The binding site on the bacillithiol system protein YtxJ poses a mixed chemical problem: hydrophobic side chains lie among charged and amide groups on neighbouring helices, so a binder must cover nonpolar surface while satisfying the polar groups around it. Every structure and effect on binding reported here comes from computation, not experiment.

Target sequence: MQLTPLESLDQLKELSQSESKQVILKHNTTCPISKGVLQRLESTDAVIPGIATIHVLDLHAHRDVSDAIATQFGVEHQSPQLLVLQKGSCVYTEWGYDISAEATAEALEDVGN

Starting antibody Fv: VH: QVQLVQSGAEVKKPGSSVKVSCKASGGSLLSLVLSWVRQAPGQGLEWMGWISALLDKANYAQKFQGRVIITADESSNTAYMELNSLKSEDTAVYYCAKIGLYYLGGEIYPTASSSDIWGQGTMVTVSS VL: DIVLTQTPLSLPVSLGDQASISCRSSQSLLHSDGDQLRHWYLQKPGQSPKLLIYKLSKRASGVPDRFSGSGSGTDFTLKISRVEAEDLGVYFCSQSLQPSSITFGAGTKLELK

Modelled complex:
Amino acid sequence: MQLTPLESLDQLKELSQSESKQVILKHNTTCPISKGVLQRLESTDAVIPGIATIHVLDLHAHRDVSDAIATQFGVEHQSPQLLVLQKGSCVYTEWGYDISAEATAEALEDVGN
Amino acid sequence: QVQLVQSGAEVKKPGSSVKVSCKASGGSLLSLVLSWVRQAPGQGLEWMGWISALLDKANYAQKFQGRVIITADESSNTAYMELNSLKSEDTAVYYCAKIGLYYLGGEIYPTASSSDIWGQGTMVTVSS
Amino acid sequence: DIVLTQTPLSLPVSLGDQASISCRSSQSLLHSDGDQLRHWYLQKPGQSPKLLIYKLSKRASGVPDRFSGSGSGTDFTLKISRVEAEDLGVYFCSQSLQPSSITFGAGTKLELK
């Protein structure tokens, strides 16, 4: 999957309001766990049906965006943390070593368009 | 650090409307979920509603439904609370405050934010 | 309508006293995780309210450890182990028991005898 930076609240607003599912990874650039998670998601073997892009939030650089995610979607901050947003809601979240493309794909099978 | 600065005191006649502003400084309005709370002189706190500009969602207490309009203007980084058809019992200090949202059982519940921020309050006096 | 009954409404104390303020909701919690929705505020004369205890028992930033919160069922309690002059003011409990709704108690005035 392709990686695109998430760097602003305006980008978060657009992602959160999208009709399609949007995947965010909160990434800690100094954390080995977070680096490993990112590397696995970037792999060509990592597939989430209907998802071509992961929006990567650098937690050290964009604390305002991270705080807004926690405040607006009622999801306790974790590092690393994956979220799927759709139509103003967080429809899936996972954190730490449990983050994977397979687990995300399985969880999203139960979520409608 | 985000601060909330409200518009000045107002004196209104019964039947008129008031629009109180709440400007965020030191941060973006998009980072906030804002609640409006009022306090009549010598009385307790009464919740009126909340807004998220990021989610484009607003919600109102049932008591104020149909009389209150809560809006957000991203270009001025300012939220507004408008209360219509004013009565003498609407005399109060009106506050904007930062809250968070909590998702439980498929529903949204407003809750305290661990980062507590309140505006200074706006006195609205309704007298004939 | 949900009512939070706060007792006592007036609590005269001497400095150094223990103080206890109770809050009781008129309804049972809709979900077992209601602790996340129960809070305490302090309002000093001429000031905006300020968060004191959130999510039943967590102290807000800068709140001294002489303040504690607890609760079970429909009841929750704020305790002050040793009242200081800076603790005087009006205490409000709050709870969100229904979606999109916040309720406040009537307040307890903590004042010197």
């Amino acid at each position: 999957m392709q990686l695109t930076p998430l760097e602003s609240l305006d980008q978060l607003k657009e992602l959160s309001q999208s009709e399609s599912k949007q995947v965010i990874l909160k990434h800690n650039t100094t954390c080995p766990i977070s680096k490993g998670v990112l590397q696995r998601l970037e792999s060509t073997d990592a597939v989430i049906p209907g998802i071509a892009t992961i929006h990567v939030l650098d937690l050290h650089a964009h604390r305002d965006v991270s705080d807004a995610i926690a405040t607006q979607f009622g999801v306790e901050h974790q590092s690393p943390q994956l979220l799927v947003l759709q139509k103003g809601s967080c429809v899936y979240t996972e954190w730490g070593y449990d983050i994977s493309a397979e687990a995300t794909a399985e969880a999203l099978e139960d979520v409608g368009n | 650090q985000v601060q909330l600065v409200q518009s000045g005191a107002e004196v209104k006649k019964p039947g008129s409307s008031v629009k109180v502003s709440c400007k965020a400084s030191g941060g973006s309005l998009l980072s906030l979920v804002l609640s409006w709370v009022r306090q009549a002189p010598g009385q307790g706190l009464e919740w009126m509603g909340w807004i998220s500009a990021l989610l484009d969602k607003a919600n109102y207490a049932q008591k104020f439904q149909g009389r209150v309009i809560i809006t957000a203007d991203e270009s001025s980084n300012t939220a507004y609370m408008e209360l219509n058809s004013l009565k003498s019992e609407d005399t109060a200090v009106y506050y904007c405050a930062k809250i968070g949202l909590y998702y439980l059982g498929g529903e949204i519940y407003p809750t305290a934010s661990s980062s507590d921020i309140w505006g200074q309050g706006t006195m609205v006096t309704v007298s004939s | 309508d949900i009512v939070l009954t706060q007792t006592p409404l007036s609590l005269p104390v001497s400095l150094g006293d223990q103080a206890s303020i109770s809050c009781r909701s008129s309804q049972s919690l809709l979900h077992s995780d209601g602790d996340q929705l129960r809070h305490w505020y302090l309002q000093k004369p001429g000031q905006s309210p300020k968060l004191l205890i959130y999510k039943l028992s967590k102290r807000a930033s800068g709140v001294p450890d002489r303040f504690s919160g607890s609760g079970s069922g429909t009841d929750f309690t704020l305790k002050i182990s040793r009242v200081e002059a800076e603790d005087l003011g009006v205490y409000f409990c709050s709870q969100s028991l229904q979606p999109s709704s916040i309720t406040f108690g009537a307040g307890t005035k903590l004042e010197l005898k």

Numbering is sequential along each chain, and all edits are heavy-chain edits. Initially, heavy-chain CDR-H1 lies against target Leu9 and Asp10, CDR-H2 reaches from target Leu12 to Phe73, and CDR-H3 follows target Thr71 to Gly74.

## Step 1: A53G and L54Y

In CDR-H2, heavy-chain Ala53 grazes target Lys13 and Gln17. Heavy-chain Leu54 rests against target Leu12, Lys13 and Gln72, and its backbone hydrogen-bonds to Gln17. With A53G and L54Y applied, predicted binding is greatly reduced. No reliable pose emerges; the ring may fit poorly, or glycine may loosen the loop.

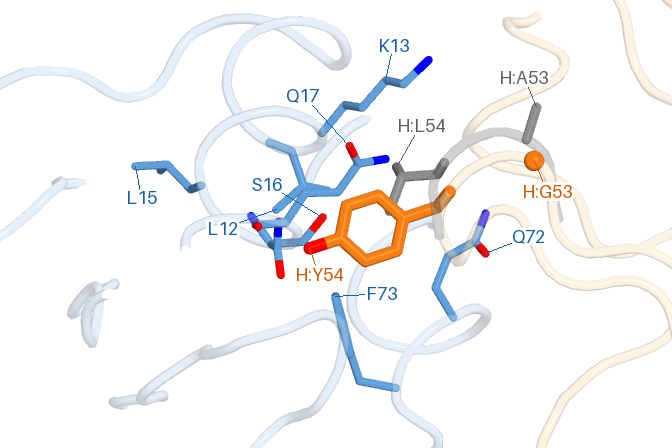
Heavy-chain A53G and L54Y overlaid on the earlier pose near target Leu12, Lys13 and Gln72, with old side chains gray, new ones orange and target residues blue. Each close-up shows one of several predicted models, with close polar atoms joined by dashes; some don't hold up in repeat predictions, and the text doesn't count them.

## Step 2: D56G and P110L

Heavy-chain Asp56 (CDR-H2) brushes target Gln17, while heavy-chain Pro110 (CDR-H3) has no persistent contact. The binder bearing D56G and P110L is predicted to engage the target more tightly than the starting design, and both edits are kept.

Neither position gains contacts. However, heavy-chain Ala53 and Lys57 now hydrogen-bond to target Gln17 and Gly88, respectively, and heavy-chain Val33 meets target Gln72, while heavy-chain Ser31 eases off target Leu9. Glycine may let CDR-H2 settle closer, although its effect is not isolated.

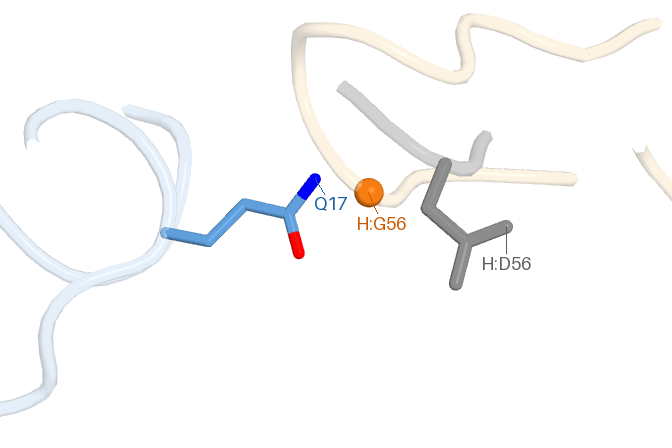
Heavy-chain D56G beside target Gln17.

## Step 3: S28T and D116N

Heavy-chain Ser28 (CDR-H1) skims target Leu9, and heavy-chain Asp116 (CDR-H3) has no regular partner. Following S28T and D116N, modelled binding is about as strong as before, and neither is kept. The heavy-chain Leu54 backbone gains a hydrogen bond to target Ser16, perhaps offsetting one lost between heavy-chain Lys57 and target Gly88.

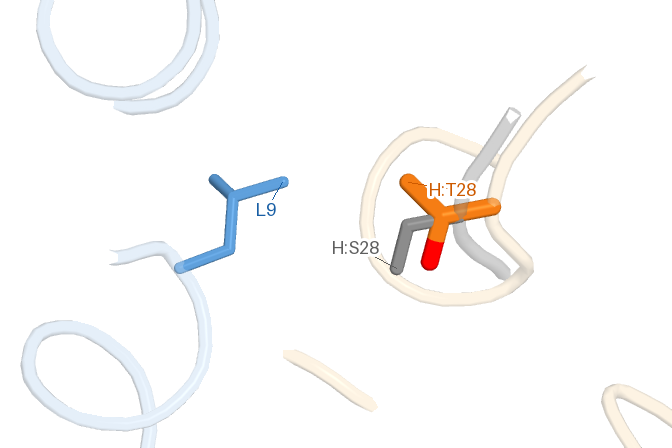
Heavy-chain S28T beside target Leu9.

## Step 4: K57V and L101F

Heavy-chain Lys57 (CDR-H2) hydrogen-bonds to target Ser89 and the Gly88 backbone, while heavy-chain Leu101 (CDR-H3) lies against target Gln72. Introduced together, K57V and L101F lower the predicted affinity. Phenylalanine preserves the packing, but valine makes no lasting contact, suggesting that the loss of lysine's long polar reach is the cost.

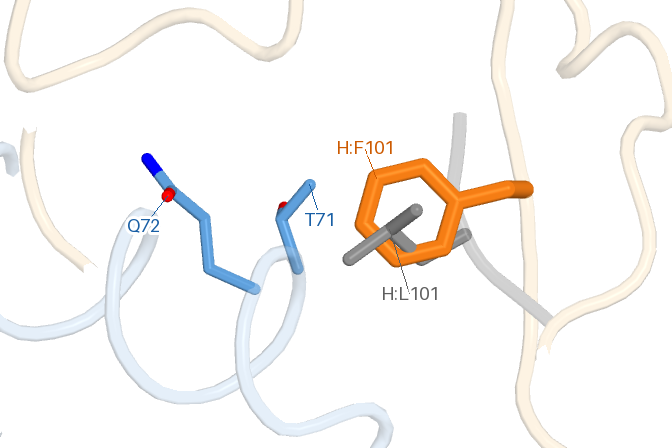
Heavy-chain L101F near target Thr71 and Gln72.

## Step 5: L54Y and G56T

Consider L54Y and G56T, where heavy-chain Leu54 contacts target Leu12, Lys13, Gln72 and Phe73, and heavy-chain Gly56 just reaches target Gln17. The pair sharply worsens computed binding and leaves no dependable pose. Tyrosine is shared with step 1, making its bulk a suspect, though threonine could also constrain the loop.

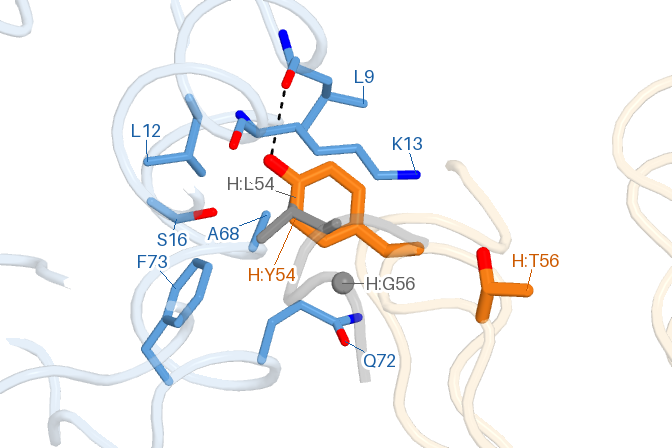
Heavy-chain L54Y and G56T near target Leu12, Lys13 and Phe73.

## Step 6: Y103R and E107G

In CDR-H3, heavy-chain Tyr103 touches target Phe73 and hydrogen-bonds to the Gln72 backbone; heavy-chain Glu107 has no stable contact. With Y103R and E107G installed, the design is expected to be a superior binder, and both carry forward.

The pose shifts, leaving arginine without a consistent partner and glycine grazing target Gly74. These contacts do not explain the gain.

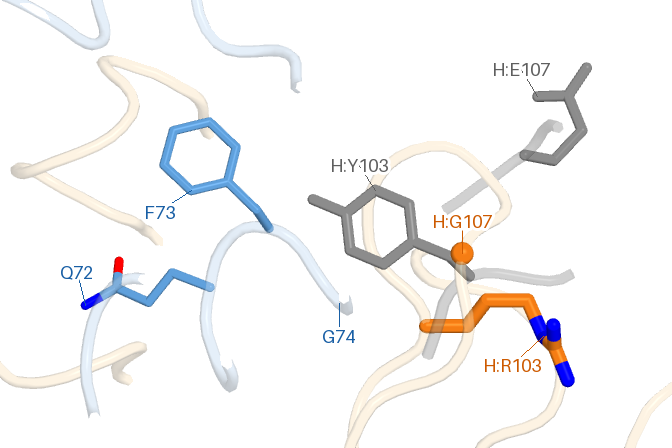
Heavy-chain Y103R and E107G near target Gln72, Phe73 and Gly74.

## Step 7: A58T and S113D

Neither heavy-chain Ala58 (CDR-H2) nor Ser113 (CDR-H3) consistently touches the target. With A58T and S113D applied, predicted binding is enhanced, and both are retained. Aspartate only brushes target Thr71 and threonine finds no partner, so the cause is unclear.

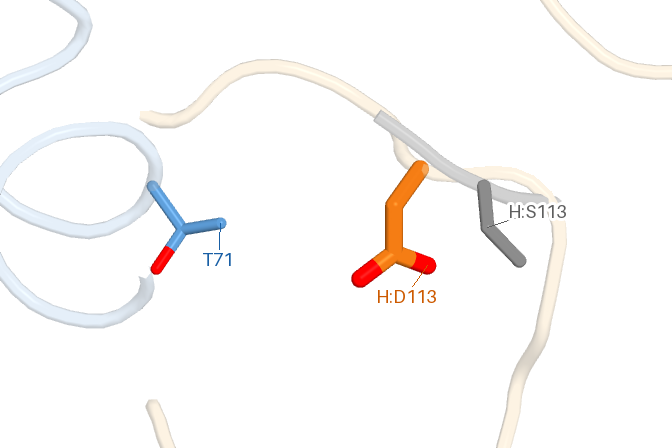
Heavy-chain S113D near target Thr71, with the old binder overlaid on the new pose.

## Step 8: L30F and L55F

Heavy-chain Leu30 (CDR-H1) covers target Leu9 and Asp10, and its backbone hydrogen-bonds to Gln72. Heavy-chain Leu55 (CDR-H2) sits against target Gln72, Phe73 and Gly88. The binder bearing L30F and L55F is predicted to engage far less tightly than the best design so far. Its placement is uncertain; rigid rings may not fit where one or both leucines do.

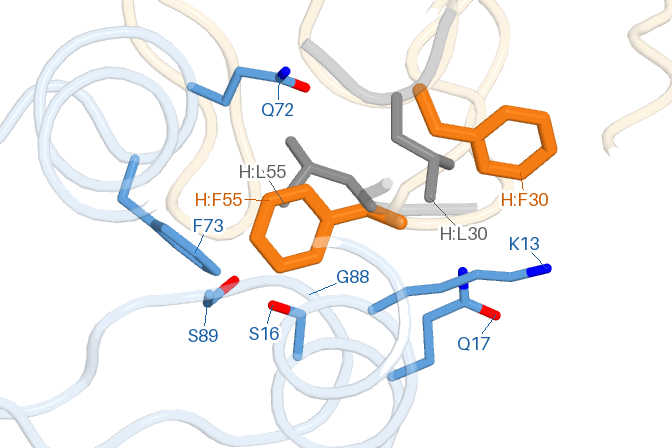
Heavy-chain L30F and L55F overlaid on the earlier pose near target Lys13, Gln72 and Phe73.

## Step 9: L110P

Heavy-chain Leu110, introduced in step 2, now leans on target Gln72. Following L110P, the design is computed to bind more strongly, and the reversion is kept. Proline has no sustained target contact, so its restricted backbone may instead help shape CDR-H3 in this background.

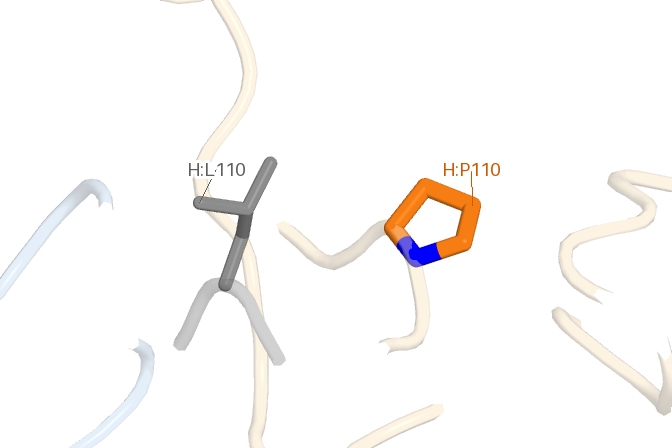
Heavy-chain L110P, with the old binder overlaid on the new pose.

## Step 10: V33Q and L101Y

Heavy-chain Val33 (CDR-H1) and Leu101 both contact target Gln72, and the leucine shares a backbone hydrogen bond with target Thr71. Introduced into the binder, V33Q and L101Y compromise the predicted affinity. Glutamine keeps its position's packing, but tyrosine disengages, and heavy-chain Arg103 loses a hydrogen bond it has by now formed to the target Cys90 backbone. CDR-H3 is plausibly displaced.

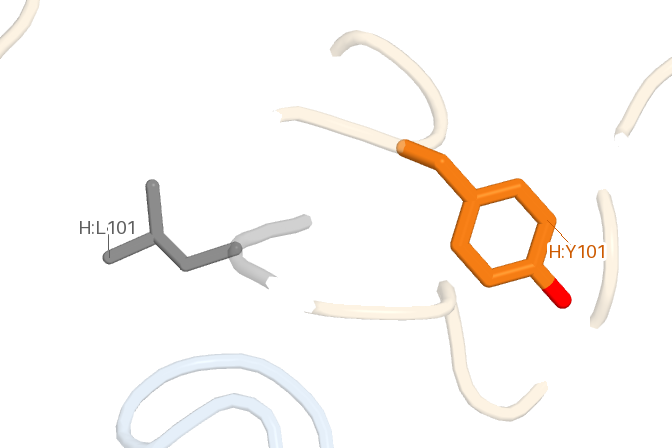
Heavy-chain L101Y, with the old binder overlaid on the new pose.

## Step 11: L55K and L101I

Consider L55K and L101I, which replace heavy-chain Leu55, against target Gln72 and Phe73, and heavy-chain Leu101, against target Thr71 and Gln72. Modelled binding becomes much worse, with no trustworthy pose. Charge beside the target's aromatic ring may be costly, as may branching next to a hydrogen-bonded backbone.

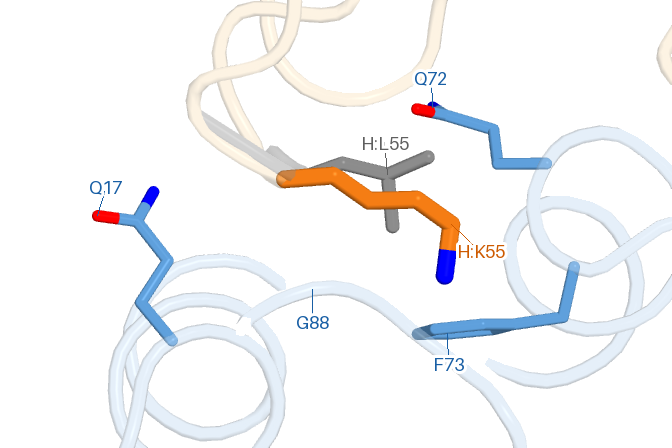
Heavy-chain L55K overlaid on the earlier pose near target Gln72 and Phe73.

## Step 12: L55N and I99V

Heavy-chain Leu55 covers target Gln72 and Phe73, while heavy-chain Ile99 (CDR-H3) skims target Thr71. With L55N and I99V installed, the design is expected to be a far inferior binder.

Asparagine touches target Phe73 and Gly88 and hydrogen-bonds to the Gln72 backbone. Valine has no firm contact, and heavy-chain Lys57 loses its bond to target Gly88. The new polar bond probably cannot repay the loss of leucine's hydrophobic surface.

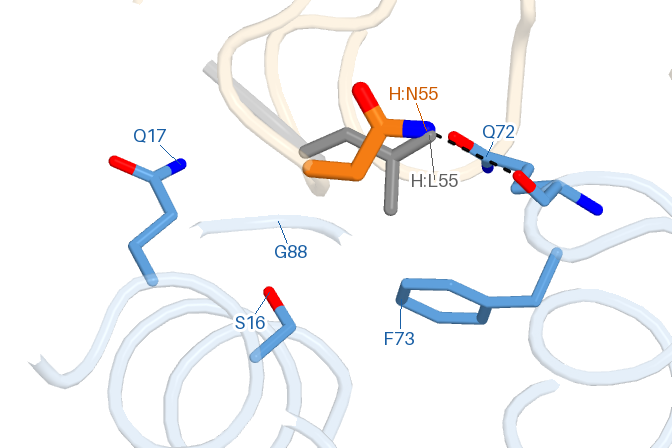
Heavy-chain L55N near target Gln72, Phe73 and Gly88.

## Step 13: L54D and L55N

Together, heavy-chain Leu54 and Leu55 span target Leu12, Lys13, Gln72 and Phe73. With L54D and L55N applied, predicted binding is severely reduced. No convincing pose remains, consistent with the cost of stripping water from polar side chains to place them against hydrophobic ones.

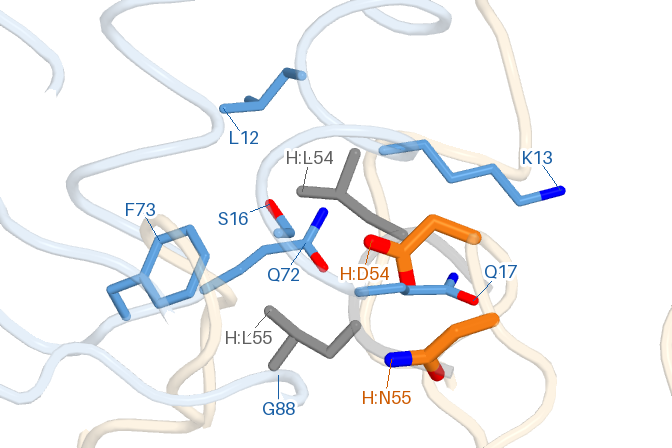
Heavy-chain L54D and L55N overlaid on the earlier pose near target Leu12, Lys13 and Phe73.

## Step 14: L30R and S31I

Heavy-chain Leu30 rests on target Leu9 and Asp10, while heavy-chain Ser31 grazes target Leu9 and Gln72. The binder bearing L30R and S31I is modelled to engage much less tightly than the best design so far. It cannot be placed reliably. Arginine may suit the nonpolar contact poorly despite the nearby acid, or isoleucine may crowd CDR-H1.

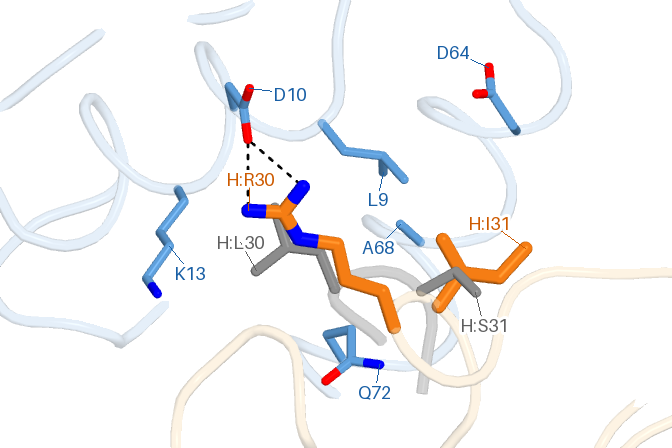
Heavy-chain L30R and S31I near target Leu9, Asp10 and Gln72.

## Step 15: L30V and L101Y

Heavy-chain Leu30 meets target Leu9 and Asp10, and heavy-chain Leu101 meets target Thr71 and Gln72. Following L30V and L101Y, computed binding is far weaker.

Valine keeps the backbone bond to target Gln72 but packs against Lys13 instead, and heavy-chain Leu54 picks up target Ala68. Tyrosine again disengages, and heavy-chain Arg103 releases target Cys90. Uncovering target Leu9 may compound the disruption seen in step 10.

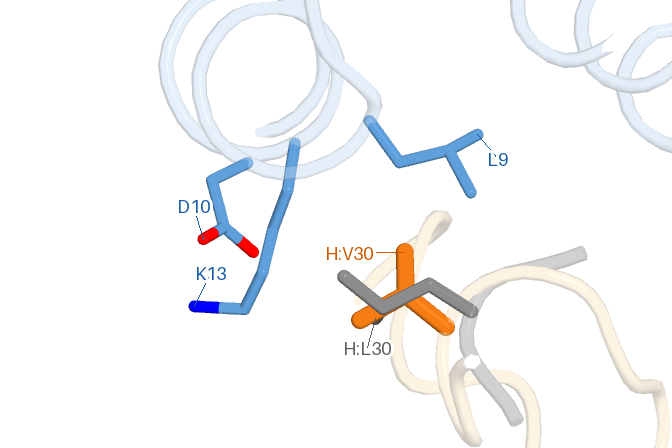
Heavy-chain L30V near target Leu9, Asp10 and Lys13.

## Step 16: L30M and G56I

Heavy-chain Leu30 lies over target Leu9 and Asp10, and heavy-chain Gly56 brushes target Gln17. Introduced together, L30M and G56I give a lower predicted affinity.

Methionine preserves leucine's contacts, isoleucine meets target Lys13 and Gln17, and the heavy-chain Leu32 backbone bonds to target Gln72. However, heavy-chain Ala53 loses its bond to target Gln17, and heavy-chain Lys57 loses its packing against target Gly88 and its bond to Ser89. Replacing glycine may distort CDR-H2.

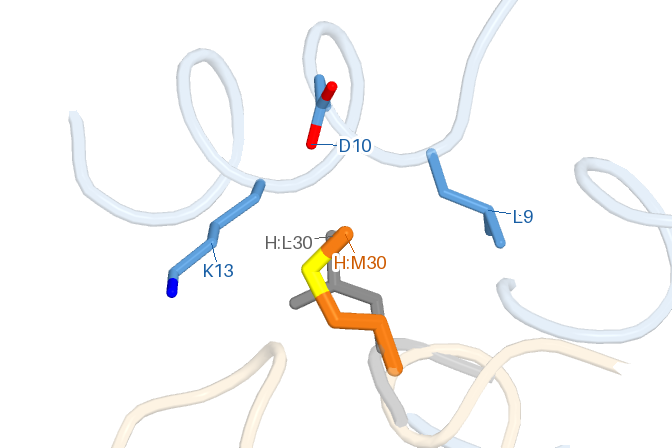
Heavy-chain L30M near target Leu9, Asp10 and Lys13.

## Step 17: L54Y and I108N

Consider L54Y and I108N, where heavy-chain Leu54 sits among target Leu12, Lys13 and Gln72, and heavy-chain Ile108 (CDR-H3) skims target Gln72 and Phe73. The pair greatly worsens predicted binding.

Tyrosine hydrogen-bonds to the target Leu9 and Lys13 backbones, while asparagine lacks a partner. The pose shifts, adding contacts that include a salt bridge from light-chain Lys55 to target Glu76, but removing heavy-chain Leu30's packing and heavy-chain Ala53's bond to target Gln17. Accommodating the ring appears to sacrifice more valuable contacts.

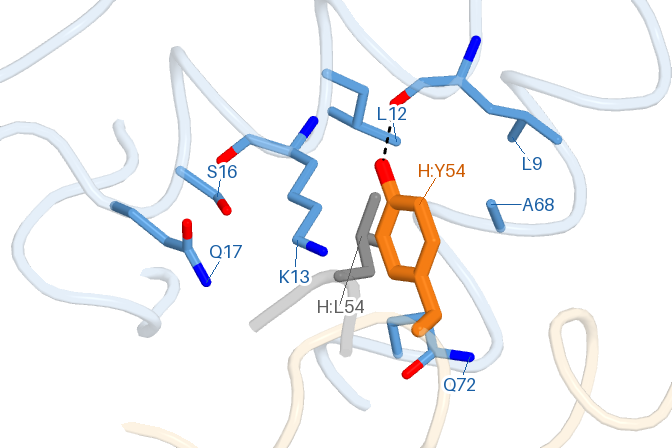
Heavy-chain L54Y near target Leu9, Leu12, Lys13 and Gln72.

## The resulting design

The best design overall comes from step 9. It carries heavy-chain D56G, A58T, Y103R, E107G and S113D, and is predicted to bind far better than the start.

Final sequence: VH: QVQLVQSGAEVKKPGSSVKVSCKASGGSLLSLVLSWVRQAPGQGLEWMGWISALLGKTNYAQKFQGRVIITADESSNTAYMELNSLKSEDTAVYYCAKIGLYRLGGGIYPTADSSDIWGQGTMVTVSS VL: DIVLTQTPLSLPVSLGDQASISCRSSQSLLHSDGDQLRHWYLQKPGQSPKLLIYKLSKRASGVPDRFSGSGSGTDFTLKISRVEAEDLGVYFCSQSLQPSSITFGAGTKLELK

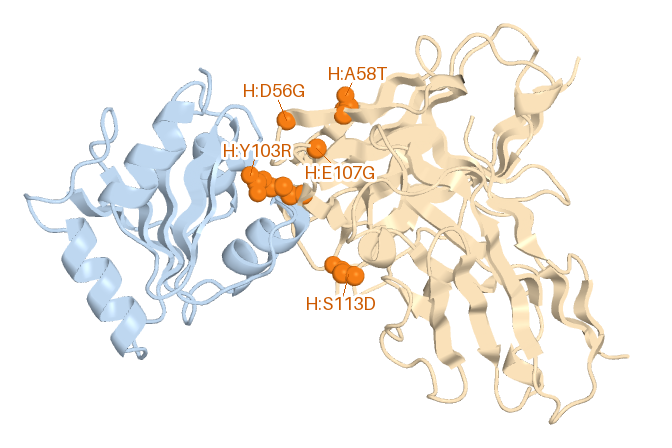
The final complex, with the target pale blue, the binder pale orange and side chains that differ from the start as orange spheres.

The predictions favor medium-sized aliphatic side chains around target Gln72: heavy-chain Leu30 over target Leu9, heavy-chain Leu54 and Leu55 across target Leu12 and Phe73, and heavy-chain Val33 and Leu101 against the glutamine itself.

Polar contacts surround this core. Heavy-chain Ser52 bonds to target Gln72, the CDR-H2 backbone to target Gln17, and heavy-chain framework Glu74 pairs with target Lys13. Long hydrogen-bond donors, heavy-chain Lys57 and Arg103, reach target Gly88 to Cys90. Heavy-chain Gly56 and Pro110 probably contribute through loop shape.

Most edits are paired, so individual blame is tentative. The predictions nevertheless favor keeping aromatic, charged and polar replacements away from the interface leucines, and avoiding new contacts that come at the expense of the established packing.